The target was a cupin domain-containing protein from Mycobacteriaceae, and the binder was a nanobody.
Target sequence: MLVEKNPTTGRTVDLLGFAIEFLTPLDDDDQDFATMRGRIPAGGYIPLHAHDETESFLLESGSLQVLRIDADDNHQWVTAQPGDYVHIPNNVPHALHNPGTTDAVQLIGGTPRLARFLRDAATPDDAPVEWSFADGAARMQQTAERYGYWLASPAENQRYGITL
Starting nanobody: QVQLVESGGGLVQAGGSLRLSCAASGFTYRILTMRWYRQAPGKEREWVAAIDSDDSETYYADSVKGRFTISRDNAKNTVYLQMNSLKPEDTAVYYCNVHPLLRSARIQQYWGQGTQVTVSA

Backbone model:
């Protein structure tokens, strides 16, 4: 079906405790846009990072804060409510925080390359039972290096109150 | 024009020491993090060490921890890698990497051209 209401691939991955559902195909080279649905658990953080791919999201439910950093390294956490649309230009550093008591659910739009990054950085389907947070963080770092993405260090994240 | 120039590489016997430098020029904005990477022939580039923008925190790959020390001189916009107790496995081209925050409030990644380190048995 080329036109579909509420499409899904049925594929969901775990990214350091966050669930990412892929709504558009990952392996279709003819696609130039990707959509995903993300769930950030209560109190969760997506650490500070930047990438060449522009992304946007619509907050479907819950509450979400977005970290904005200016050129002088001043920062502000900007709150998004359900129905708000957030646009993140290419290479703009950003982090997310769910300050609420329920999941924050976001509909994410971006490039197919960004979606493939999320798949590649996620917990492998065949991860051993003892797969740790440290294992996930290492995979994220290695994947980000391959894609040319910038991830802030633990100390850089700590500067903005982000503990991993 | 932003430029990164690594130096200090060379040939050294196992157990020896080298000090790498990476001088950054053309920057008019704050550098958030400075990193060293290395790449051996036929292998993927791997992260070695990082130092944050205020040089209060340093981080090391397990393979170099206790042997290598990263430091920076912000007045000279230079990052250093002191490499002690070198092993043949440390043989690689070493690259510095910086992610400055531009005036547009965007991060841009810069890589040096690399400096060869060869550790003979």
Every structure and outcome described here was computed by a structure prediction model, and none has been tested at the bench. Numbering runs sequentially along each chain.

The first candidate carried two swaps in CDR3 of the starting nanobody, which served as the first parent sequence: R106N/I107S. With R106N/I107S, the predicted affinity of the binder for the target fell steeply. In the parent, binder R106 hydrogen-bonded to the backbone of target N90 and lay along N91, while I107 paired backbone to backbone with N91 and sat against P93 and W150. The model found no settled placement for the variant. Serine probably offered too little greasy surface for P93 and W150. The parent was kept.

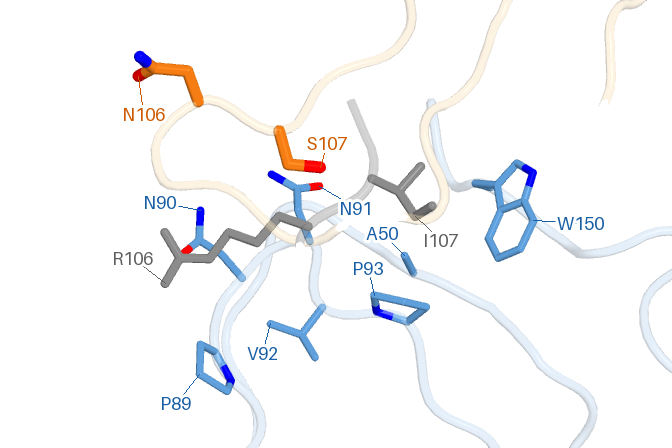
Binder swaps R106N and I107S, laid onto the earlier design's pose (old side chains gray, new ones orange), near target residues N90, N91, P93 and W150 (blue). Each close-up shows one of several predicted models, with close polar atoms joined by dashes; the text goes by what most predictions agree on, which may be fewer bonds.

Next came Y59S in CDR2 with R106L in CDR3. Y59S/R106L in the binder: likely a far poorer binder than the parent sequence, by prediction. Y59 had rested on target S153 and P154, and R106 had made its bond to the N90 backbone. Neither contact could be traced afterward, because the predicted docking was no longer reliable. Leucine cannot hydrogen-bond through its side chain, which may be part of the reason. The parent stayed in place.

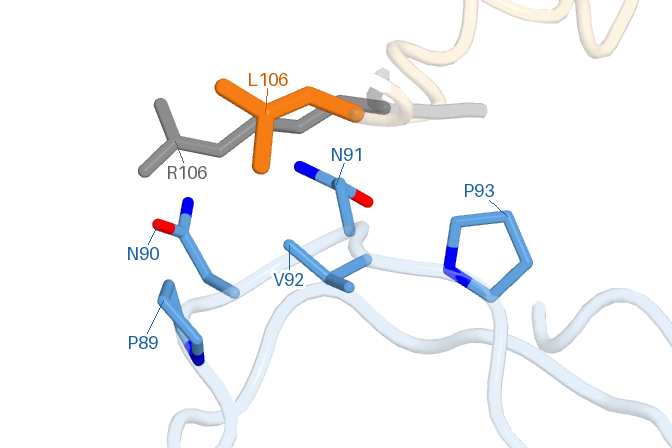
Binder swap R106L beside target residues N90, N91 and P93.

The next candidate paired R30W in CDR1 with L101Y in CDR3. The R30W/L101Y variant looked like a much worse binder than the parent sequence in the model. R30 had formed a salt bridge with target D73, although it also sat near the like-charged R159. L101 had nestled against I69, A71 and P93. The prediction gave no dependable pose to replace these contacts. Tryptophan has no charge to offer D73, a plausible part of the loss. The parent was unchanged.

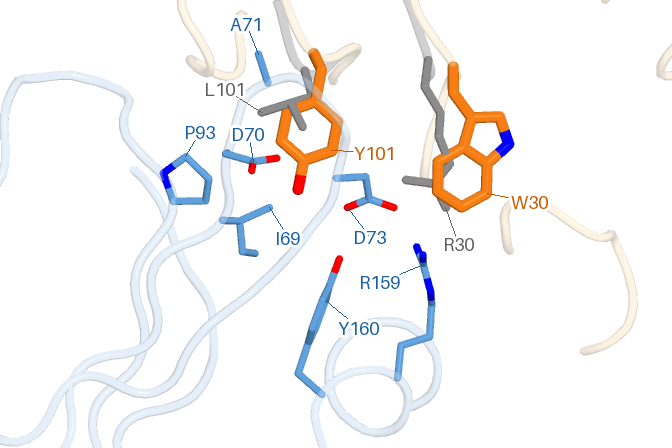
Binder swaps R30W and L101Y near target residues I69, A71, D73, P93 and R159.

R30P in CDR1 and L102G in CDR3 followed. With R30P/L102G, the predicted affinity for the target fell, and the parent was retained. R30 had its salt bridge to target D73 to lose, whereas L102 had only grazed A71. The new binding mode was too uncertain to read contacts from. Proline, like tryptophan, is uncharged and could not have kept the pairing with D73.

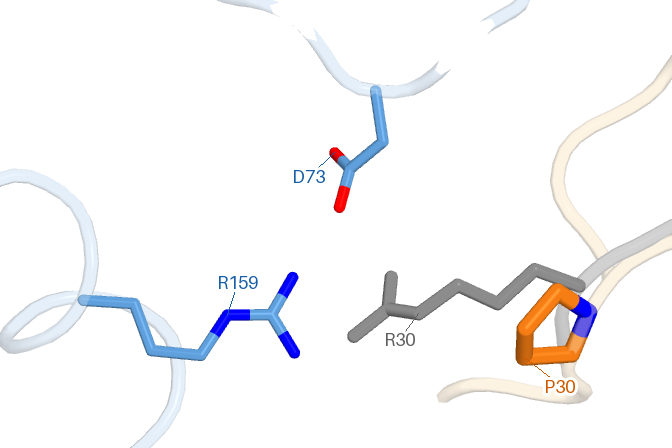
Binder swap R30P near target residues D73 and R159.

Two more CDR3 swaps were then combined: R103L/I107V. R103L/I107V in the binder: likely a better binder than the parent sequence, the model predicted, so it became the new parent. Residue 103 brushed target A71 before and after. V107 kept its backbone pairing with N91 and its place against P93 and W150, so valine was evidently greasy enough for that spot. Elsewhere, Y37 gained a hydrogen bond to the backbone of E145, the backbone of S53 gained one to E156, and A105 moved onto A71, while L101 left A71 and P93. Which swap helped could not be separated.

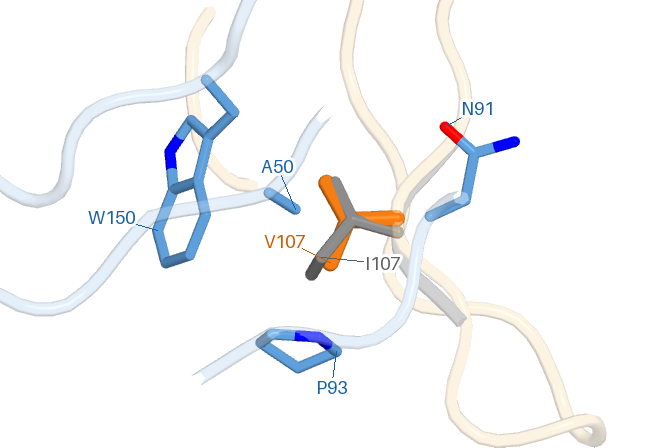
Binder swap I107V near target residues A50, N91, P93 and W150.

From this new parent, Y29G in CDR1 was joined with A105G in CDR3. The Y29G/A105G variant looked like a worse binder than the parent sequence in the prediction, and it was dropped. Y29 had touched target A71 and D72 lightly; G29 reached only A71. A105 had sat on D70 and A71, but G105 made only loose contact around N91, V92 and P93. Binder R35 also lost its salt bridge with E145. Glycine's lack of a side chain probably weakened the local fit.

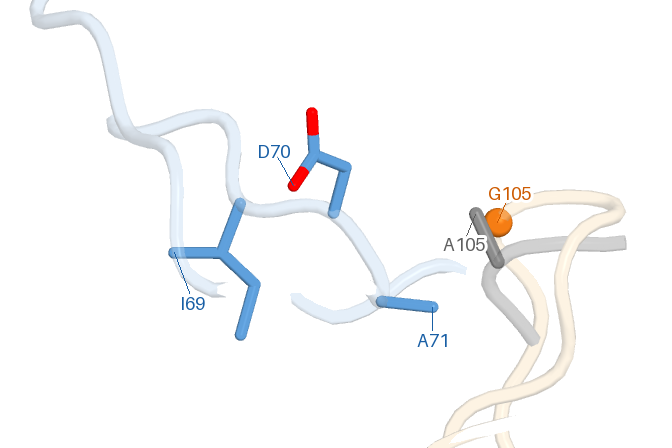
Binder swap A105G near target residues I69, D70 and A71.

Position 29 was revisited with Y29L, alongside S53A in CDR2. With Y29L/S53A, the predicted affinity for the target dropped sharply, leaving the parent as it was. S53 had hydrogen-bonded to target E156 through both its backbone and its side chain, and Y29 had lain near A71 and D72. No trustworthy arrangement emerged for the variant. Alanine cannot replace serine's side-chain hydrogen bond, which may have contributed.

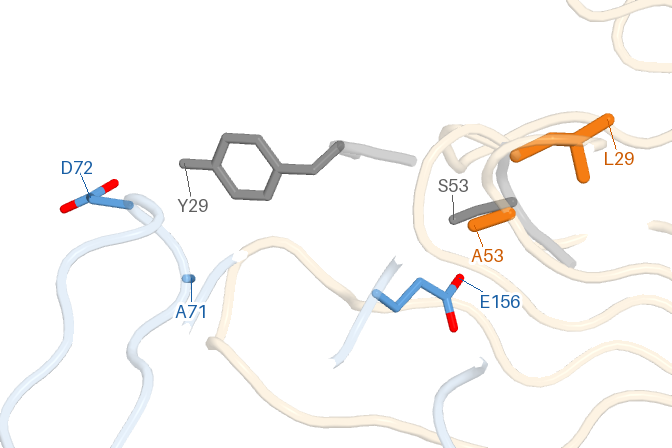
Binder swaps Y29L and S53A, laid onto the earlier design's pose, near target residues A71, D72 and E156.

L32P in CDR1 and S53T in CDR2 made up the next candidate. L32P/S53T in the binder: predicted to be a far poorer binder than the parent sequence, which was kept. L32 had sat against target W150, and S53 had bonded to E156. The model did not commit to any docking with the swaps in place. Threonine retains serine's hydroxyl, so lost polarity would not explain the result; proline's rigidity in CDR1 might.

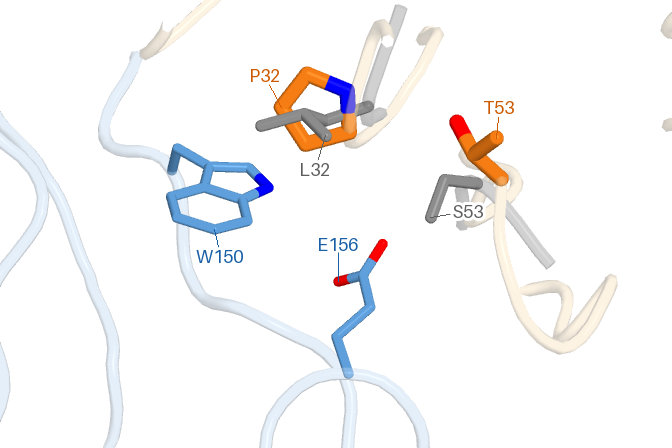
Binder swaps L32P and S53T, laid onto the earlier design's pose, near target residues W150 and E156.

T33E in CDR1 was then tried with A105G in CDR3. The T33E/A105G variant looked like a much worse binder than the parent sequence, according to the model, and was not carried forward. T33 had hydrogen-bonded to target W150, and A105 had rested on D70 and A71. Contacts for the new residues could not be assigned with confidence. Glutamate put a bulkier, charged group beside an aromatic residue, a likely burden on top of the glycine swap.

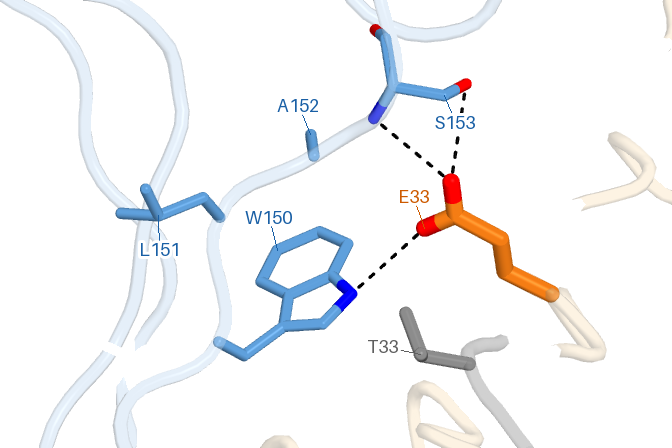
Binder swap T33E near target residues W150, L151, A152 and S153.

Two CDR2 positions changed next, D54Q and Y59V. With D54Q/Y59V, the predicted affinity for the target fell, and the parent held. D54 had formed a salt bridge with target R159; Q54 merely skimmed E156 and R159. Y59, by then lying on Q141, gave way to a valine that hardly reached it. The loss of the charge pairing with R159 is one likely reason.

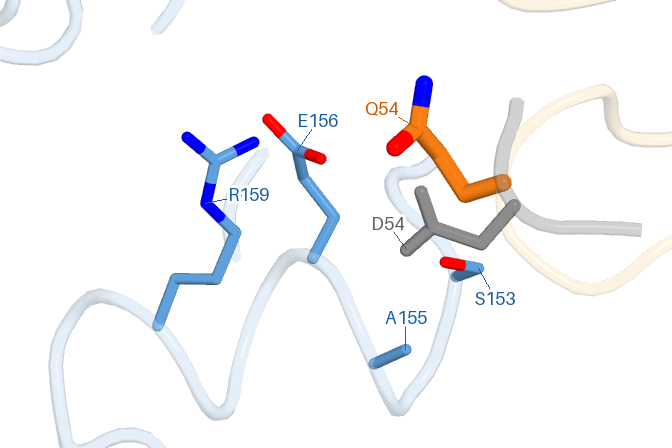
Binder swap D54Q near target residues S153, A155, E156 and R159.

S53A returned, this time with Q109L in CDR3. S53A/Q109L in the binder: likely a far poorer binder than the parent sequence, by prediction, so nothing was carried over. S53 had its bonds to target E156, while Q109 had made only passing contact with G148. The predicted complex again lacked a firm pose. The missing serine hydroxyl may have mattered, though Q109L was never tested apart from it.

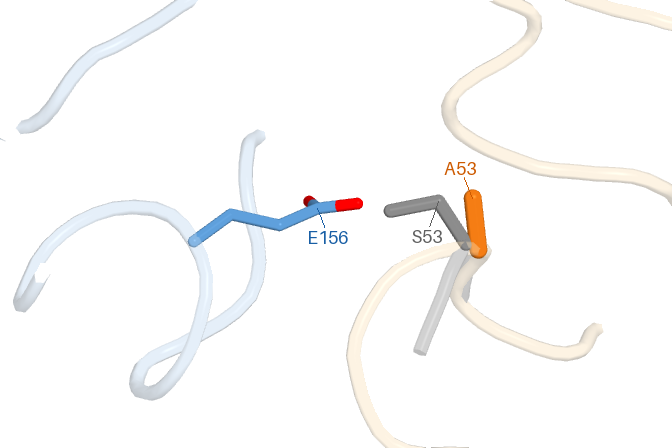
Binder swap S53A, laid onto the earlier design's pose, near target residue E156.

E57T in CDR2 was combined with L103R in CDR3, restoring the original arginine at 103. The E57T/L103R variant looked like a better binder than the parent sequence in the model and became the new parent. E57 had rested on target S153 and P154, and T57 touched them only loosely. Residue 103 still brushed A71, where L101 regained contact as A105 lost it. These small shifts do not clearly explain the gain.

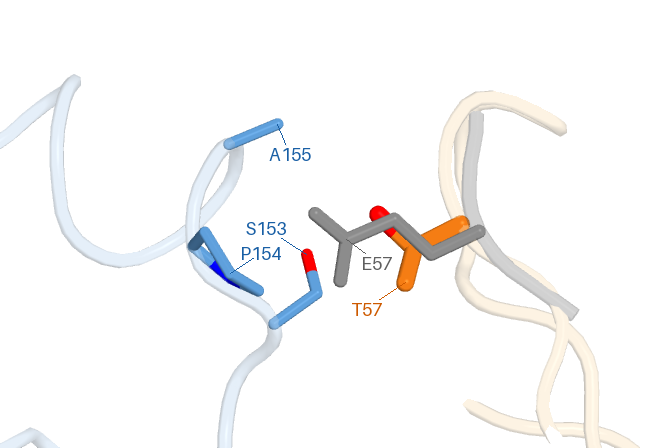
Binder swap E57T near target residues S153, P154 and A155.

The next pair, D52Y and T57V, stayed within CDR2. With D52Y/T57V, the predicted affinity for the target rose, and the candidate was adopted as parent. D52 had hydrogen-bonded to target S153 but sat near the like-charged E156. Y52 hydrogen-bonded to the backbone of L151 and spread over L151, A152 and S153. V57 held no steady contact. S53 lost its bonds to E156 and D54 its salt bridge with R159, yet the prediction still improved. Tyrosine's larger aromatic surface, without a negative charge, probably suited this patch.

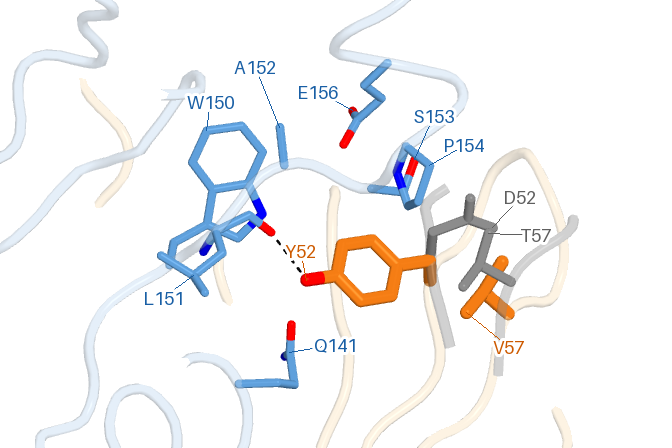
Binder swaps D52Y and T57V near target residues L151, A152, S153 and E156.

Y59N in CDR2 was then paired with L101T in CDR3. Y59N/L101T in the binder: predicted to be a far poorer binder than the parent sequence, which remained. Y59 had lain on target Q141, and L101 on A71. The model could not place the variant convincingly. Both replacements were smaller and more weakly greasy, which may have cost contact on two sides.

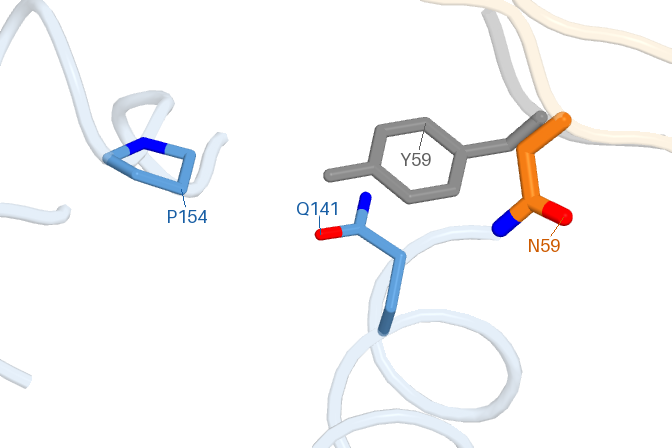
Binder swap Y59N near target residues Q141 and P154.

R30P came back in CDR1 with R35E. The R30P/R35E variant looked like a much worse binder than the parent sequence in the prediction, and the parent stood. R30 had paired with target D73, and R35 with E145. No reliable pose was available for the new side chains. Glutamate at 35 would have faced E145 with the same charge, a likely source of repulsion.

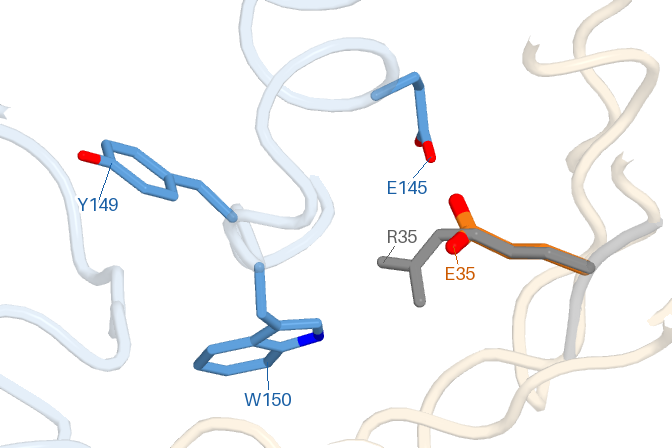
Binder swap R35E, laid onto the earlier design's pose, near target residues E145, Y149 and W150.

CDR2 was edited again with D54E and S56D. With D54E/S56D, the predicted affinity for the target rose, making this the new parent. D54 had sat near the like-charged target E156. E54 remained close to it, but also formed a salt bridge with R159. Residue 56 had no steady contact before or after. Glutamate's extra length probably helped it reach R159.

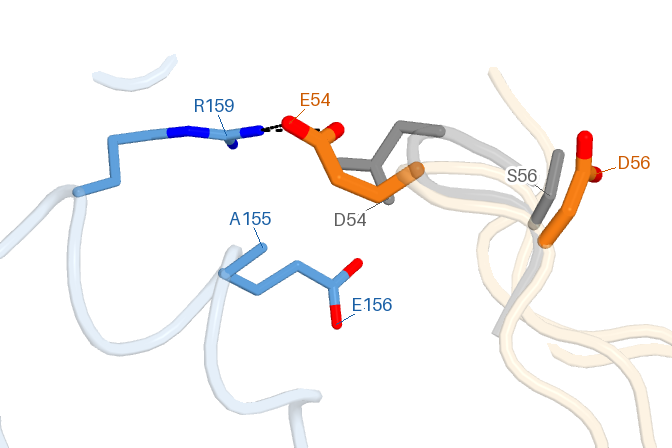
Binder swaps D54E and S56D near target residues A155, E156 and R159.

Two CDR3 swaps followed, R106K and Q108E. R106K/Q108E in the binder: likely on par with the parent sequence, in the model's estimate, so the parent was kept. K106 preserved the hydrogen bonds to target N90 and its backbone, along with the contacts to N91 and V92. E108 stayed on N91, as Q108 had. Lysine's retained positive charge and length probably made it a fair substitute.

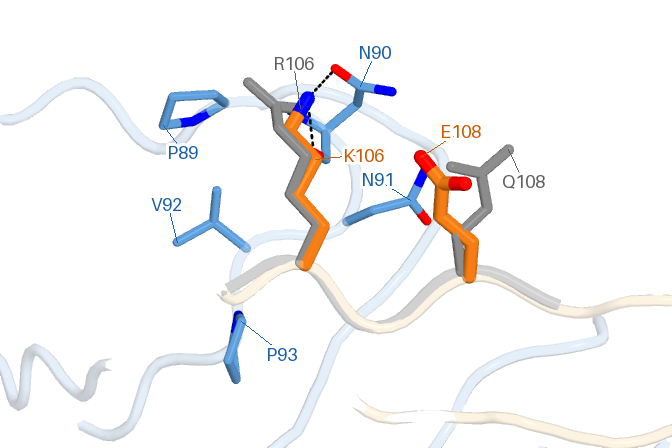
Binder swaps R106K and Q108E near target residues N90, N91 and V92.

Y52F in CDR2 was tested with L101E in CDR3. The Y52F/L101E variant looked like a much worse binder than the parent sequence, by prediction, and was set aside. Y52 had hydrogen-bonded to target Q141 and the backbone of L151 while covering L151, A152 and S153; F52 rested only on Q141. L101 had sat on A71, but E101 just grazed R159. Y29 and R30 also lost their contacts with A71 and D73. Phenylalanine lacks tyrosine's hydroxyl, and glutamate is charged where leucine was greasy, so either swap could have hurt.

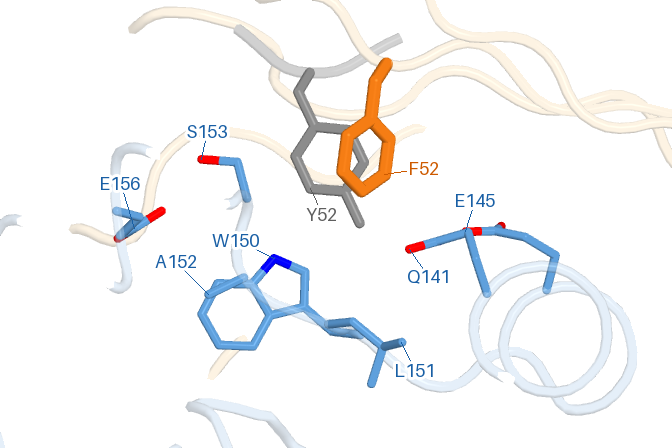
Binder swap Y52F near target residues Q141, L151, A152 and S153.

The best design overall was therefore the D54E/S56D candidate, predicted to bind far better than the starting nanobody. It differed from the start by D52Y, D54E, S56D, E57V and I107V.
Best design: QVQLVESGGGLVQAGGSLRLSCAASGFTYRILTMRWYRQAPGKEREWVAAIYSEDDVTYYADSVKGRFTISRDNAKNTVYLQMNSLKPEDTAVYYCNVHPLLRSARVQQYWGQGTQVTVSA

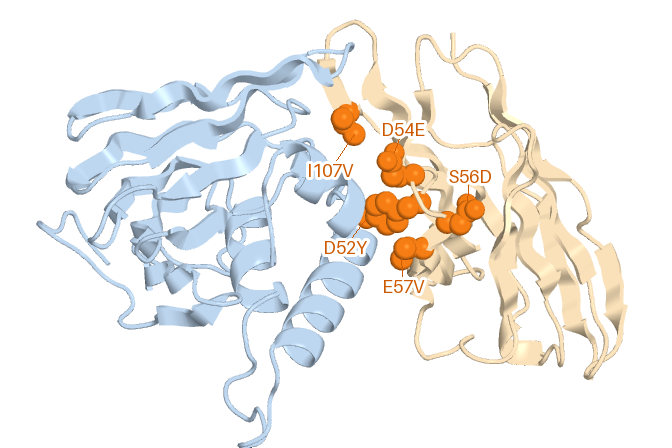
The whole complex, with the target in pale blue, the binder in pale orange, and the side chains that differ from the start as orange spheres.

Taken together, the predictions favored a binder that matched this target's mix of charged and greasy patches. In CDR1, arginines at 30 and 35 suited target D73 and E145, and every candidate that replaced either one scored worse. In CDR2, tyrosine at 52 suited the stretch from L151 to S153, and glutamate at 54 suited R159. Tyrosine at 59 was the safer choice, since serine, valine and asparagine all appeared in losing candidates. In CDR3, the predictions favored leucine at 101 against A71, a greasy valine at 107 against P93 and W150, and a long, positively charged residue at 106 beside N90 and N91.

The patterns to avoid were an uncharged residue at 30, a small or polar one at 101, and glycine at 105. Even tyrosine at 101 appeared in a losing candidate. Position 103 seemed tolerant, as leucine and arginine each featured in an improved candidate. Position 53 stayed ambiguous: its swaps all came in losing pairs, yet its bonds to E156 later vanished from an improved design. Because every candidate changed two residues at once, each of these lessons is a lead to test singly, not a settled rule.